# Mutating a minibinder against an actinomycete antibiotic biosynthesis monooxygenase

An exposed strand edge asks a binder to align backbone hydrogen bonds while accommodating the charged and nonpolar side chains around them. This site on an antibiotic biosynthesis monooxygenase from Actinomycetes combined such an edge with neighboring helices and loops.

Target sequence: MSEVRLTGQLICTDAHELAVVEEHLPDHIARTRAELGCLAFSVDQTREPLIWQVSERFADPAAFATHQERVASNERGQATAGIERRYSVDGMPATDS

Starting 76-residue minibinder: MRLDLVYRDGRLDVRATGVPPAELRALRPDRPPGLLETFLARLLVPLAEMGAFGFSREVLDRARDAVMEVARRAYQ

The predicted pose of the binder on its target:
């Protein structure tokens, strides 16, 4: 079983984007941690208030992709769609296998 | 494989390392979208455009373009 790990940063550009993240984040974390394939999920504000550190672990590539589709279909996820992301993802295959 | 990506101003730049040669050869433009495209599509979509059954074909095609860029860079 091959875990998928995502680490990186969610980078707000101003106080408006920061407020959007702060508004939606607690519910998003709680829902994500309840997903069957979620092994770990954290989003923590750094010492730079506009920058958030993201860390995710999912049991396999299918669980990771399903989570992404679920988040994208949820109106709560829509609020952050334009915010800059810099991610490193380990464990996703280039093709389905 | 490890993906490093930056999403900024509606643009997605993806780089990959450690892609097995067999997977590189399997990255063809005529393949149906897969799990990697589903992940990348989340970053590309303005979420108001989501359909009831997941990502539209247009969004998945855009995600495929990003995946094909990975393959193109691996041959460089």
């Amino acid at each position: 079983m091959s875990e998928v790990r995502l680490t990186g940063q969610l980078i707000c550009t101003d106080a408006h984007e920061l407020a959007v993240v702060e508004e939606h984040l607690p519910d998003h974390i709680a829902r994500t941690r309840a997903e069957l394939g979620c092994l770990a999920f954290s989003v923590d504000q750094t010492r730079e208030p506009l920058i958030w550190q993201v860390s995710e672990r999912f049991a396999d590539p299918a669980a990771f992709a399903t989570h992404q589709e679920r988040v994208a279909s949820n109106e709560r996820g829509q609020a952050t769609a334009g915010i800059e992301r810099r991610y490193s993802v380990d464990g996703m295959p280039a093709t389905d296998s | 494989m490890r993906l490093d990506l930056v999403y900024r101003d509606g643009r997605l730049d993806v780089r990959a390392t450690g892609v097995p040669p067999a997977e590189l050869r399997a990255l063809r433009p005529d393949r149906p979208p897969g799990l990697l495209e589903t992940f990348l599509a989340r970053l590309l979509v303005p979420l108001a455009e989501m359909g009831a059954f997941g990502f539209s074909r247009e969004v998945l095609d855009r995600a495929r373009d990003a995946v094909m860029e990975v393959a193109r860079r691996a041959y460089q």

Every structure and effect described here was computed, and none rests on a binding measurement. Each step mutated the incumbent, the best binder up to that point; mutated positions always belong to the binder.

## Step 1: L3M+E23R

L3 paired with the backbone of target V89, while E23 lay against target P93 and A94, hydrogen-bonding to the latter's backbone. The variant ranked far lower. It had no reliable pose, leaving the effect of the charge reversal unclear, and the starting design remained the incumbent.

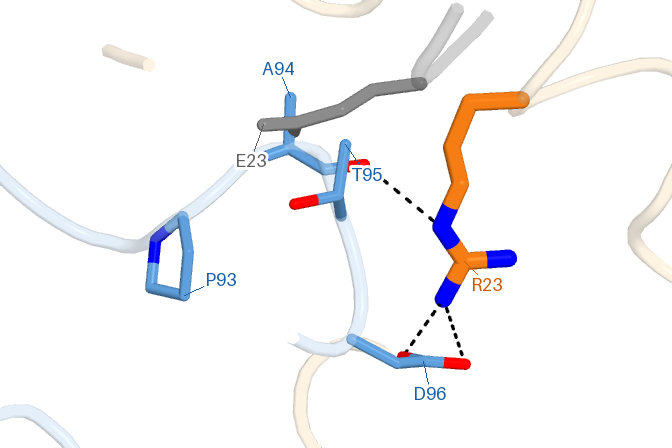
E23R near target P93, A94, T95 and D96, with the old side chain gray, the new one orange and target residues blue. The close-ups each come from a single predicted structure, whose polar contacts are dashed; only those that persist from model to model count as bonds in the text.

## Step 2: D4M+Y7R

D4 hydrogen-bonded to target S88; Y7 touched target G82 and paired with the R85 backbone. These mutations were predicted to destabilize the complex greatly. New contacts were uncertain, but removing an acid and adding arginine may have suited the target's R85 and R86 poorly.

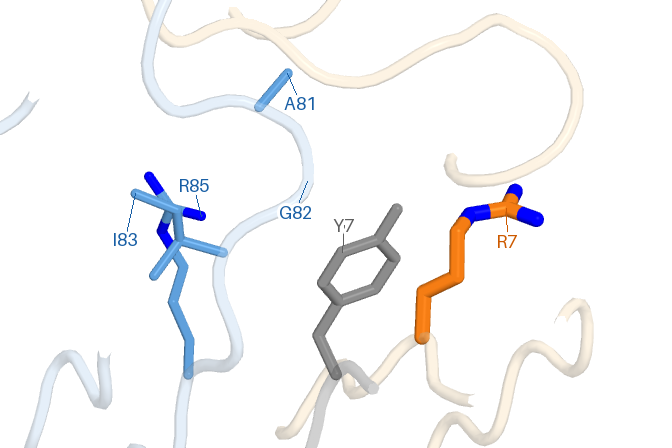
Y7R overlaid on the earlier pose, beside target A81, G82, I83 and R85.

## Step 3: V6Q+F39I

V6 rested on target R86, and F39 met target L6, F64, Q68 and V89. The pair ranked far below the incumbent. No dependable placement emerged; isoleucine perhaps covered that largely nonpolar patch less well than a ring.

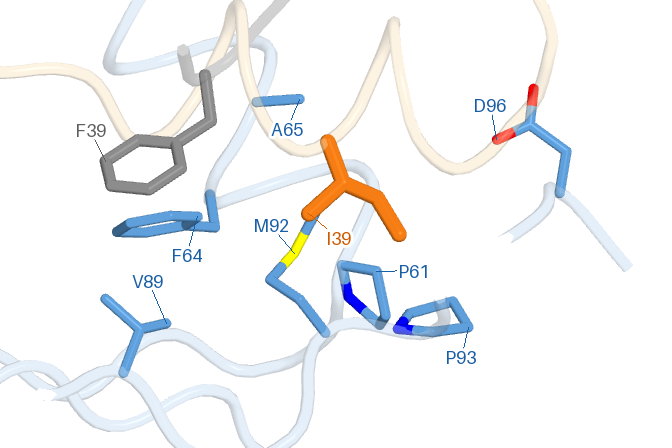
F39I overlaid on the earlier pose, with target F64, A65, V89 and M92.

## Step 4: V19P+F39W

V19 only grazed target A94, whereas F39 occupied the patch around target F64. Strong destabilization was predicted. The binder could not be placed reliably, and either tryptophan's bulk or proline's backbone restriction might have been responsible.

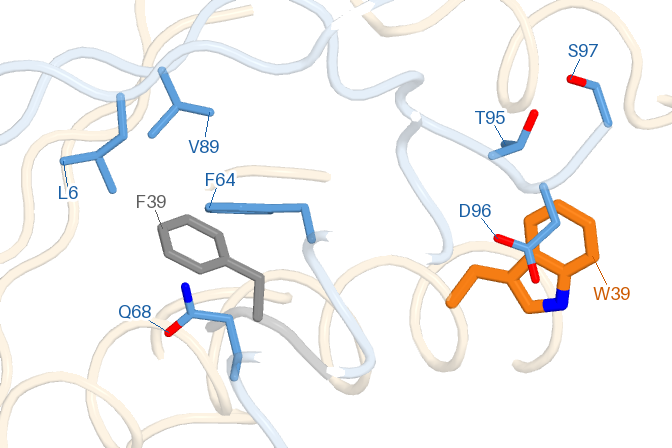
F39W overlaid on the earlier pose, among target L6, F64, Q68 and V89.

## Step 5: L3F+L47R

L3 paired with target V89, and loop residue L47 contacted target A72, G77 and Q78. This design ranked lower. Its pose was uncertain, so contacts could not explain the decline.

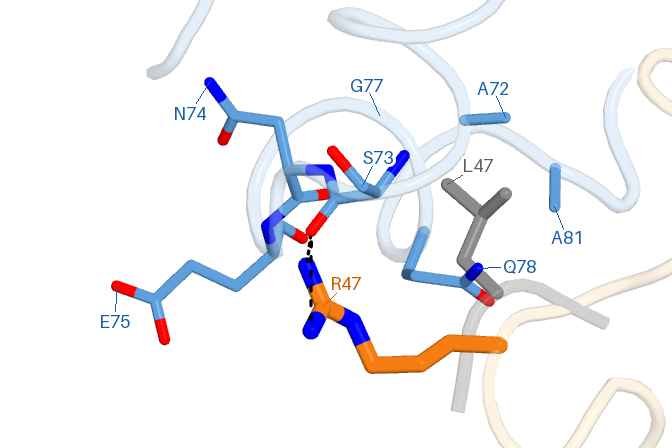
L47R with target A72, E75, G77, Q78 and A81.

## Step 6: L3M+L27R

L3, the backbone partner of target V89, changed alongside L27, which leaned on target A94 and T95. The result ranked much lower. It lacked a credible pose, like the earlier L3M variant, but both also introduced a helix arginine, so methionine could not be blamed alone.

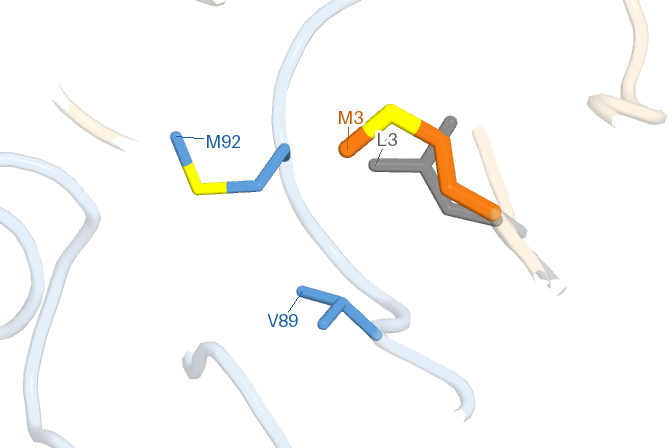
L3M beside target V89 and M92.

## Step 7: L5F+A48Q

L5 met target Y87 through backbone pairing and packing; A48 had no persistent target contact. The changes were predicted to destabilize the complex severely. No trustworthy geometry resulted, though phenylalanine may have crowded the paired strands.

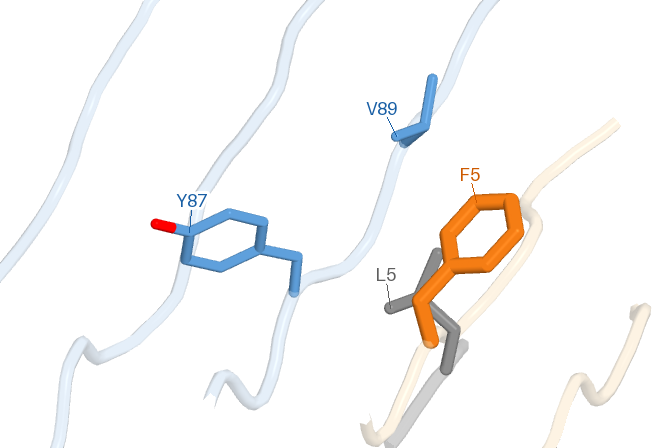
L5F beside target Y87 and V89.

## Step 8: M1K+E23G

M1 paired with target G91 and covered target M92, P93 and A94; E23 also touched the last two. The mutant ranked far lower. Its placement was unresolved, but added charge on a nonpolar surface and a helix-loosening glycine were both plausible costs.

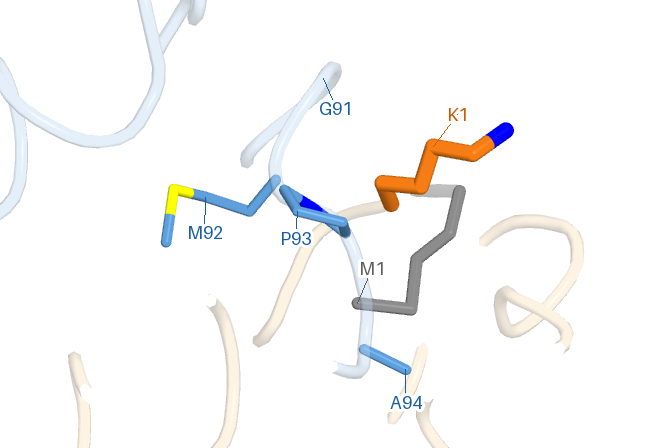
M1K overlaid on the earlier pose, with target G91, M92, P93 and A94.

## Step 9: L47A+E49H

L47 lay against target A72, G77 and Q78, while E49, in the same binder loop, made no lasting contact. Together the mutations were predicted to stabilize the complex, and this variant became the incumbent. A47 and H49 each only brushed target Q78, and binder R2 lost its hydrogen bond to target S88. These contacts did not explain the gain; reduced bulk or altered charge may have helped the loop settle.

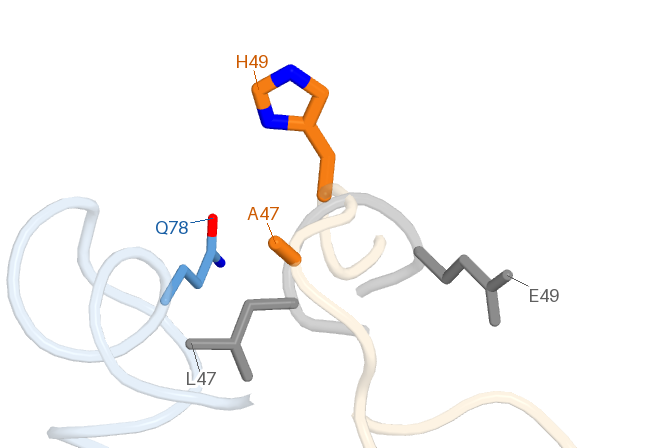
L47A+E49H near target Q78, with the old binder overlaid on the new pose.

## Step 10: L44F+A52P

Neither strand residue L44 nor loop residue A52 consistently touched the target. The combination ranked far below the new incumbent. F44 skimmed target Q68, P52 met target T80, and binder L36 reached target A94. However, binder T38 and F39 lost their packing against target A65 and L6, respectively, which perhaps outweighed those additions.

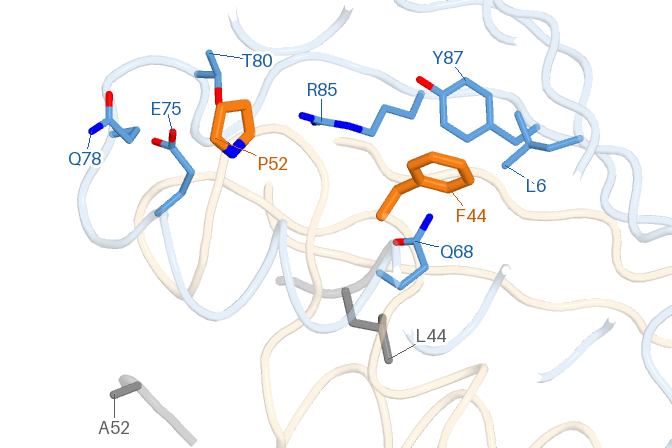
L44F+A52P with target L6, Q68, T80 and Y87, the old binder overlaid on the new pose.

## Step 11: L27V+R42F

L27 contacted target A94 and T95; R42 lay against target Q68 and V71, near the like-charged target R85. A large loss of stability was predicted. With no reliable pose, the cause remained open, but any relief of charge repulsion apparently did not compensate.

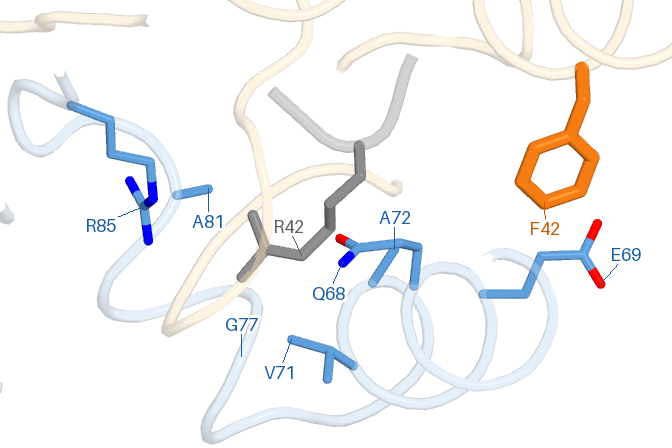
R42F overlaid on the earlier pose, with target Q68, V71, A72 and R85.

## Step 12: E23K+F55L

E23 engaged target P93 and the A94 backbone, and F55 touched target A72. The variant ranked much lower and could not be positioned with confidence. Lysine, like arginine and glycine before it, removed a side-chain hydrogen-bond acceptor, a possible shared cost that no step isolated.

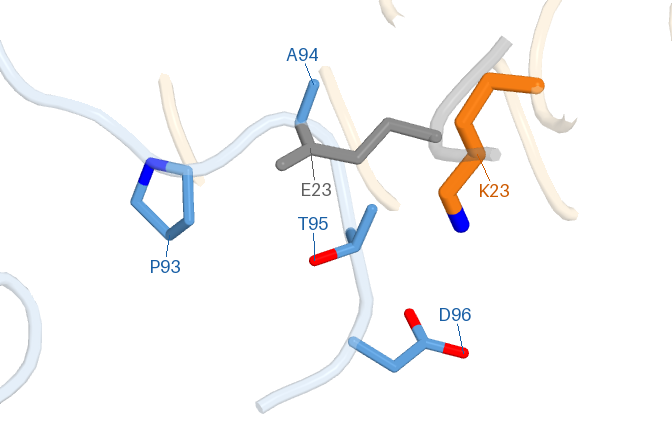
E23K near target P93, A94, T95 and D96.

## Step 13: L5F+L36V

L5 paired with and rested on target Y87, while L36 lightly touched target M92, P93 and A94. The mutations were predicted to destabilize the complex sharply. L5F again accompanied an uncertain pose, consistent with limited room at that position without establishing it.

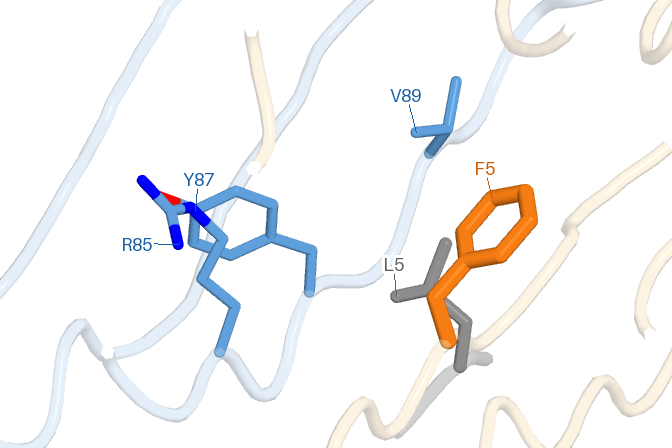
L5F with target R85, Y87 and V89.

## Step 14: L40E+A52P

Both L40, in a strand, and A52 lacked steady target contacts. This pair ranked far higher and was carried forward with L47A+E49H as the incumbent.

The pose shifted. E40 still made no steady contact, but P52 settled against target V71 and E75 and hydrogen-bonded through its backbone to target T80. Target M92 gained backbone pairing with binder M1 and packing from binder L3, and binder R2 regained its bond to target S88. Binder M1 and L5 stopped packing against target P93 and Y87, respectively, and binder E23 lost its bond to target A94.

Proline may have stiffened the loop in a shape suited to this pose. Yet A52P had ranked far lower alongside L44F, so any benefit apparently depended on context, and neither mutation could be credited alone.

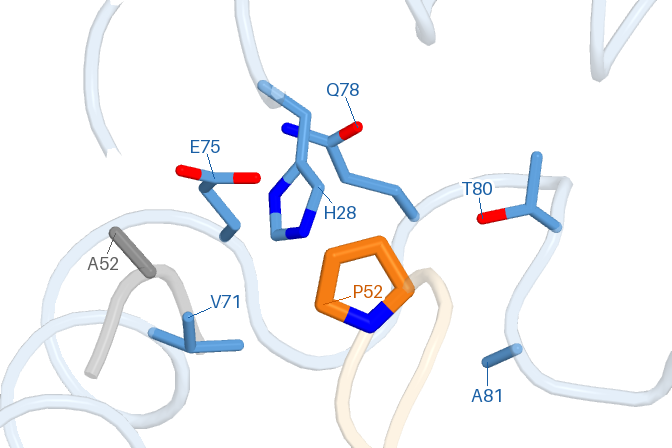
A52P with target H28, V71, E75 and T80, the old binder overlaid on the new pose.

## Step 15: M1I+R8E

M1 paired with target G91 and M92 and packed against target M92 and A94. R8 formed a salt bridge with target E84, close to target R86. Substantial destabilization was predicted. I1 preserved methionine's contacts, whereas E8 placed an acid beside E84, making repulsion the likelier cause. Binder F55 gained contact with target R85, while binder A47 and L60 lost target A81 and Q68, respectively.

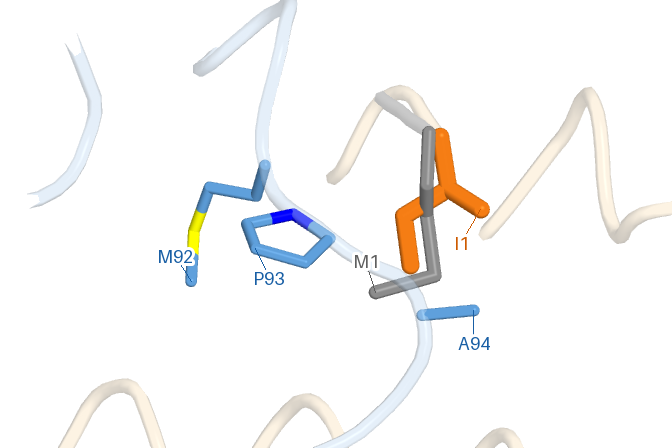
M1I beside target M92, P93 and A94.

## Step 16: V6I+R57W

V6 touched target R86; helix residue R57 lay against target A65 and Q68 and formed a salt bridge with target E69. The design ranked lower. I6 retained its contact, and W57 met target F64, A65 and M92. Binder R64 gained a hydrogen bond to the target P93 backbone, while binder A47 lost target A81. The new packing probably failed to repay the lost salt bridge.

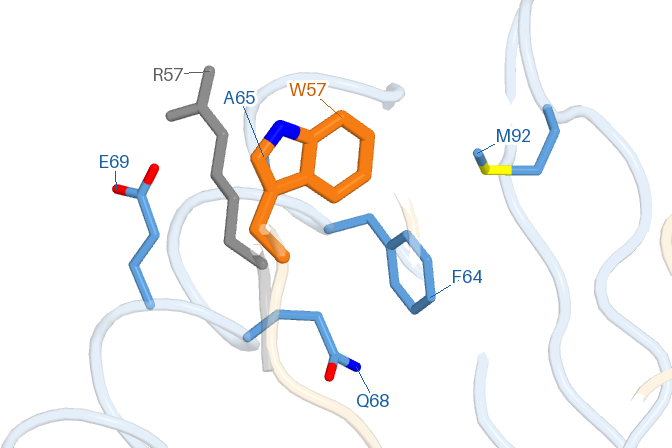
R57W among target F64, A65, Q68, E69 and M92.

## L40E+L47A+E49H+A52P and the target's preferences

The design from step 14 was the best overall, ranking far higher than the start with a confidently predicted interface.

Final sequence: MRLDLVYRDGRLDVRATGVPPAELRALRPDRPPGLLETFEARLLVPAAHMGPFGFSREVLDRARDAVMEVARRAYQ

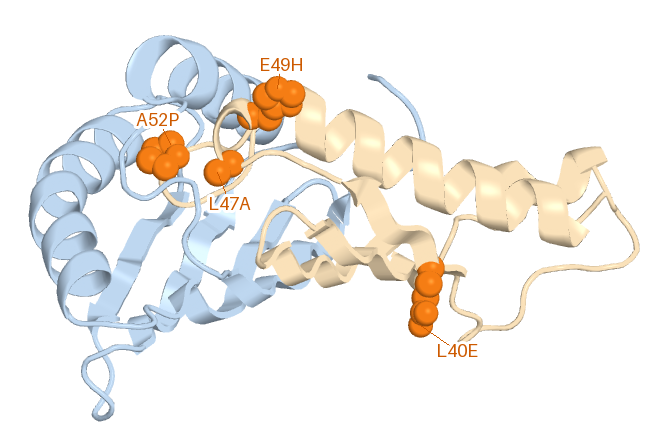
The final complex, with the target pale blue, the binder pale orange and side chains differing from the start as orange spheres.

The predictions favored an extended binder strand in which M1, L3, L5 and Y7 paired with the target backbone from R85 to M92. Aliphatic side chains at positions 1, 3 and 5 supplied packing, polar R2 and D4 bonded to target S88, and positive R8 complemented target E84.

They also favored a loop with small A47 and rigid P52, in the company of E40 and H49. In that pose, aromatic binder F53 nestled among target L10, V21, H24, L25, H28 and T80, while the loop backbone bonded to target Q68, T80, R85 and Y87. Binder R57 and R64 supplied positive partners for target E69 and D96. F53 and R64 were never mutated, so their roles were inferred from structure alone.

The predictions argued against removing the charges facing target acids, enlarging L3 or L5 to phenylalanine, and replacing E23 or, in the starting pose, F39. Because mutations always came in pairs, each of these single-position preferences remained an inference.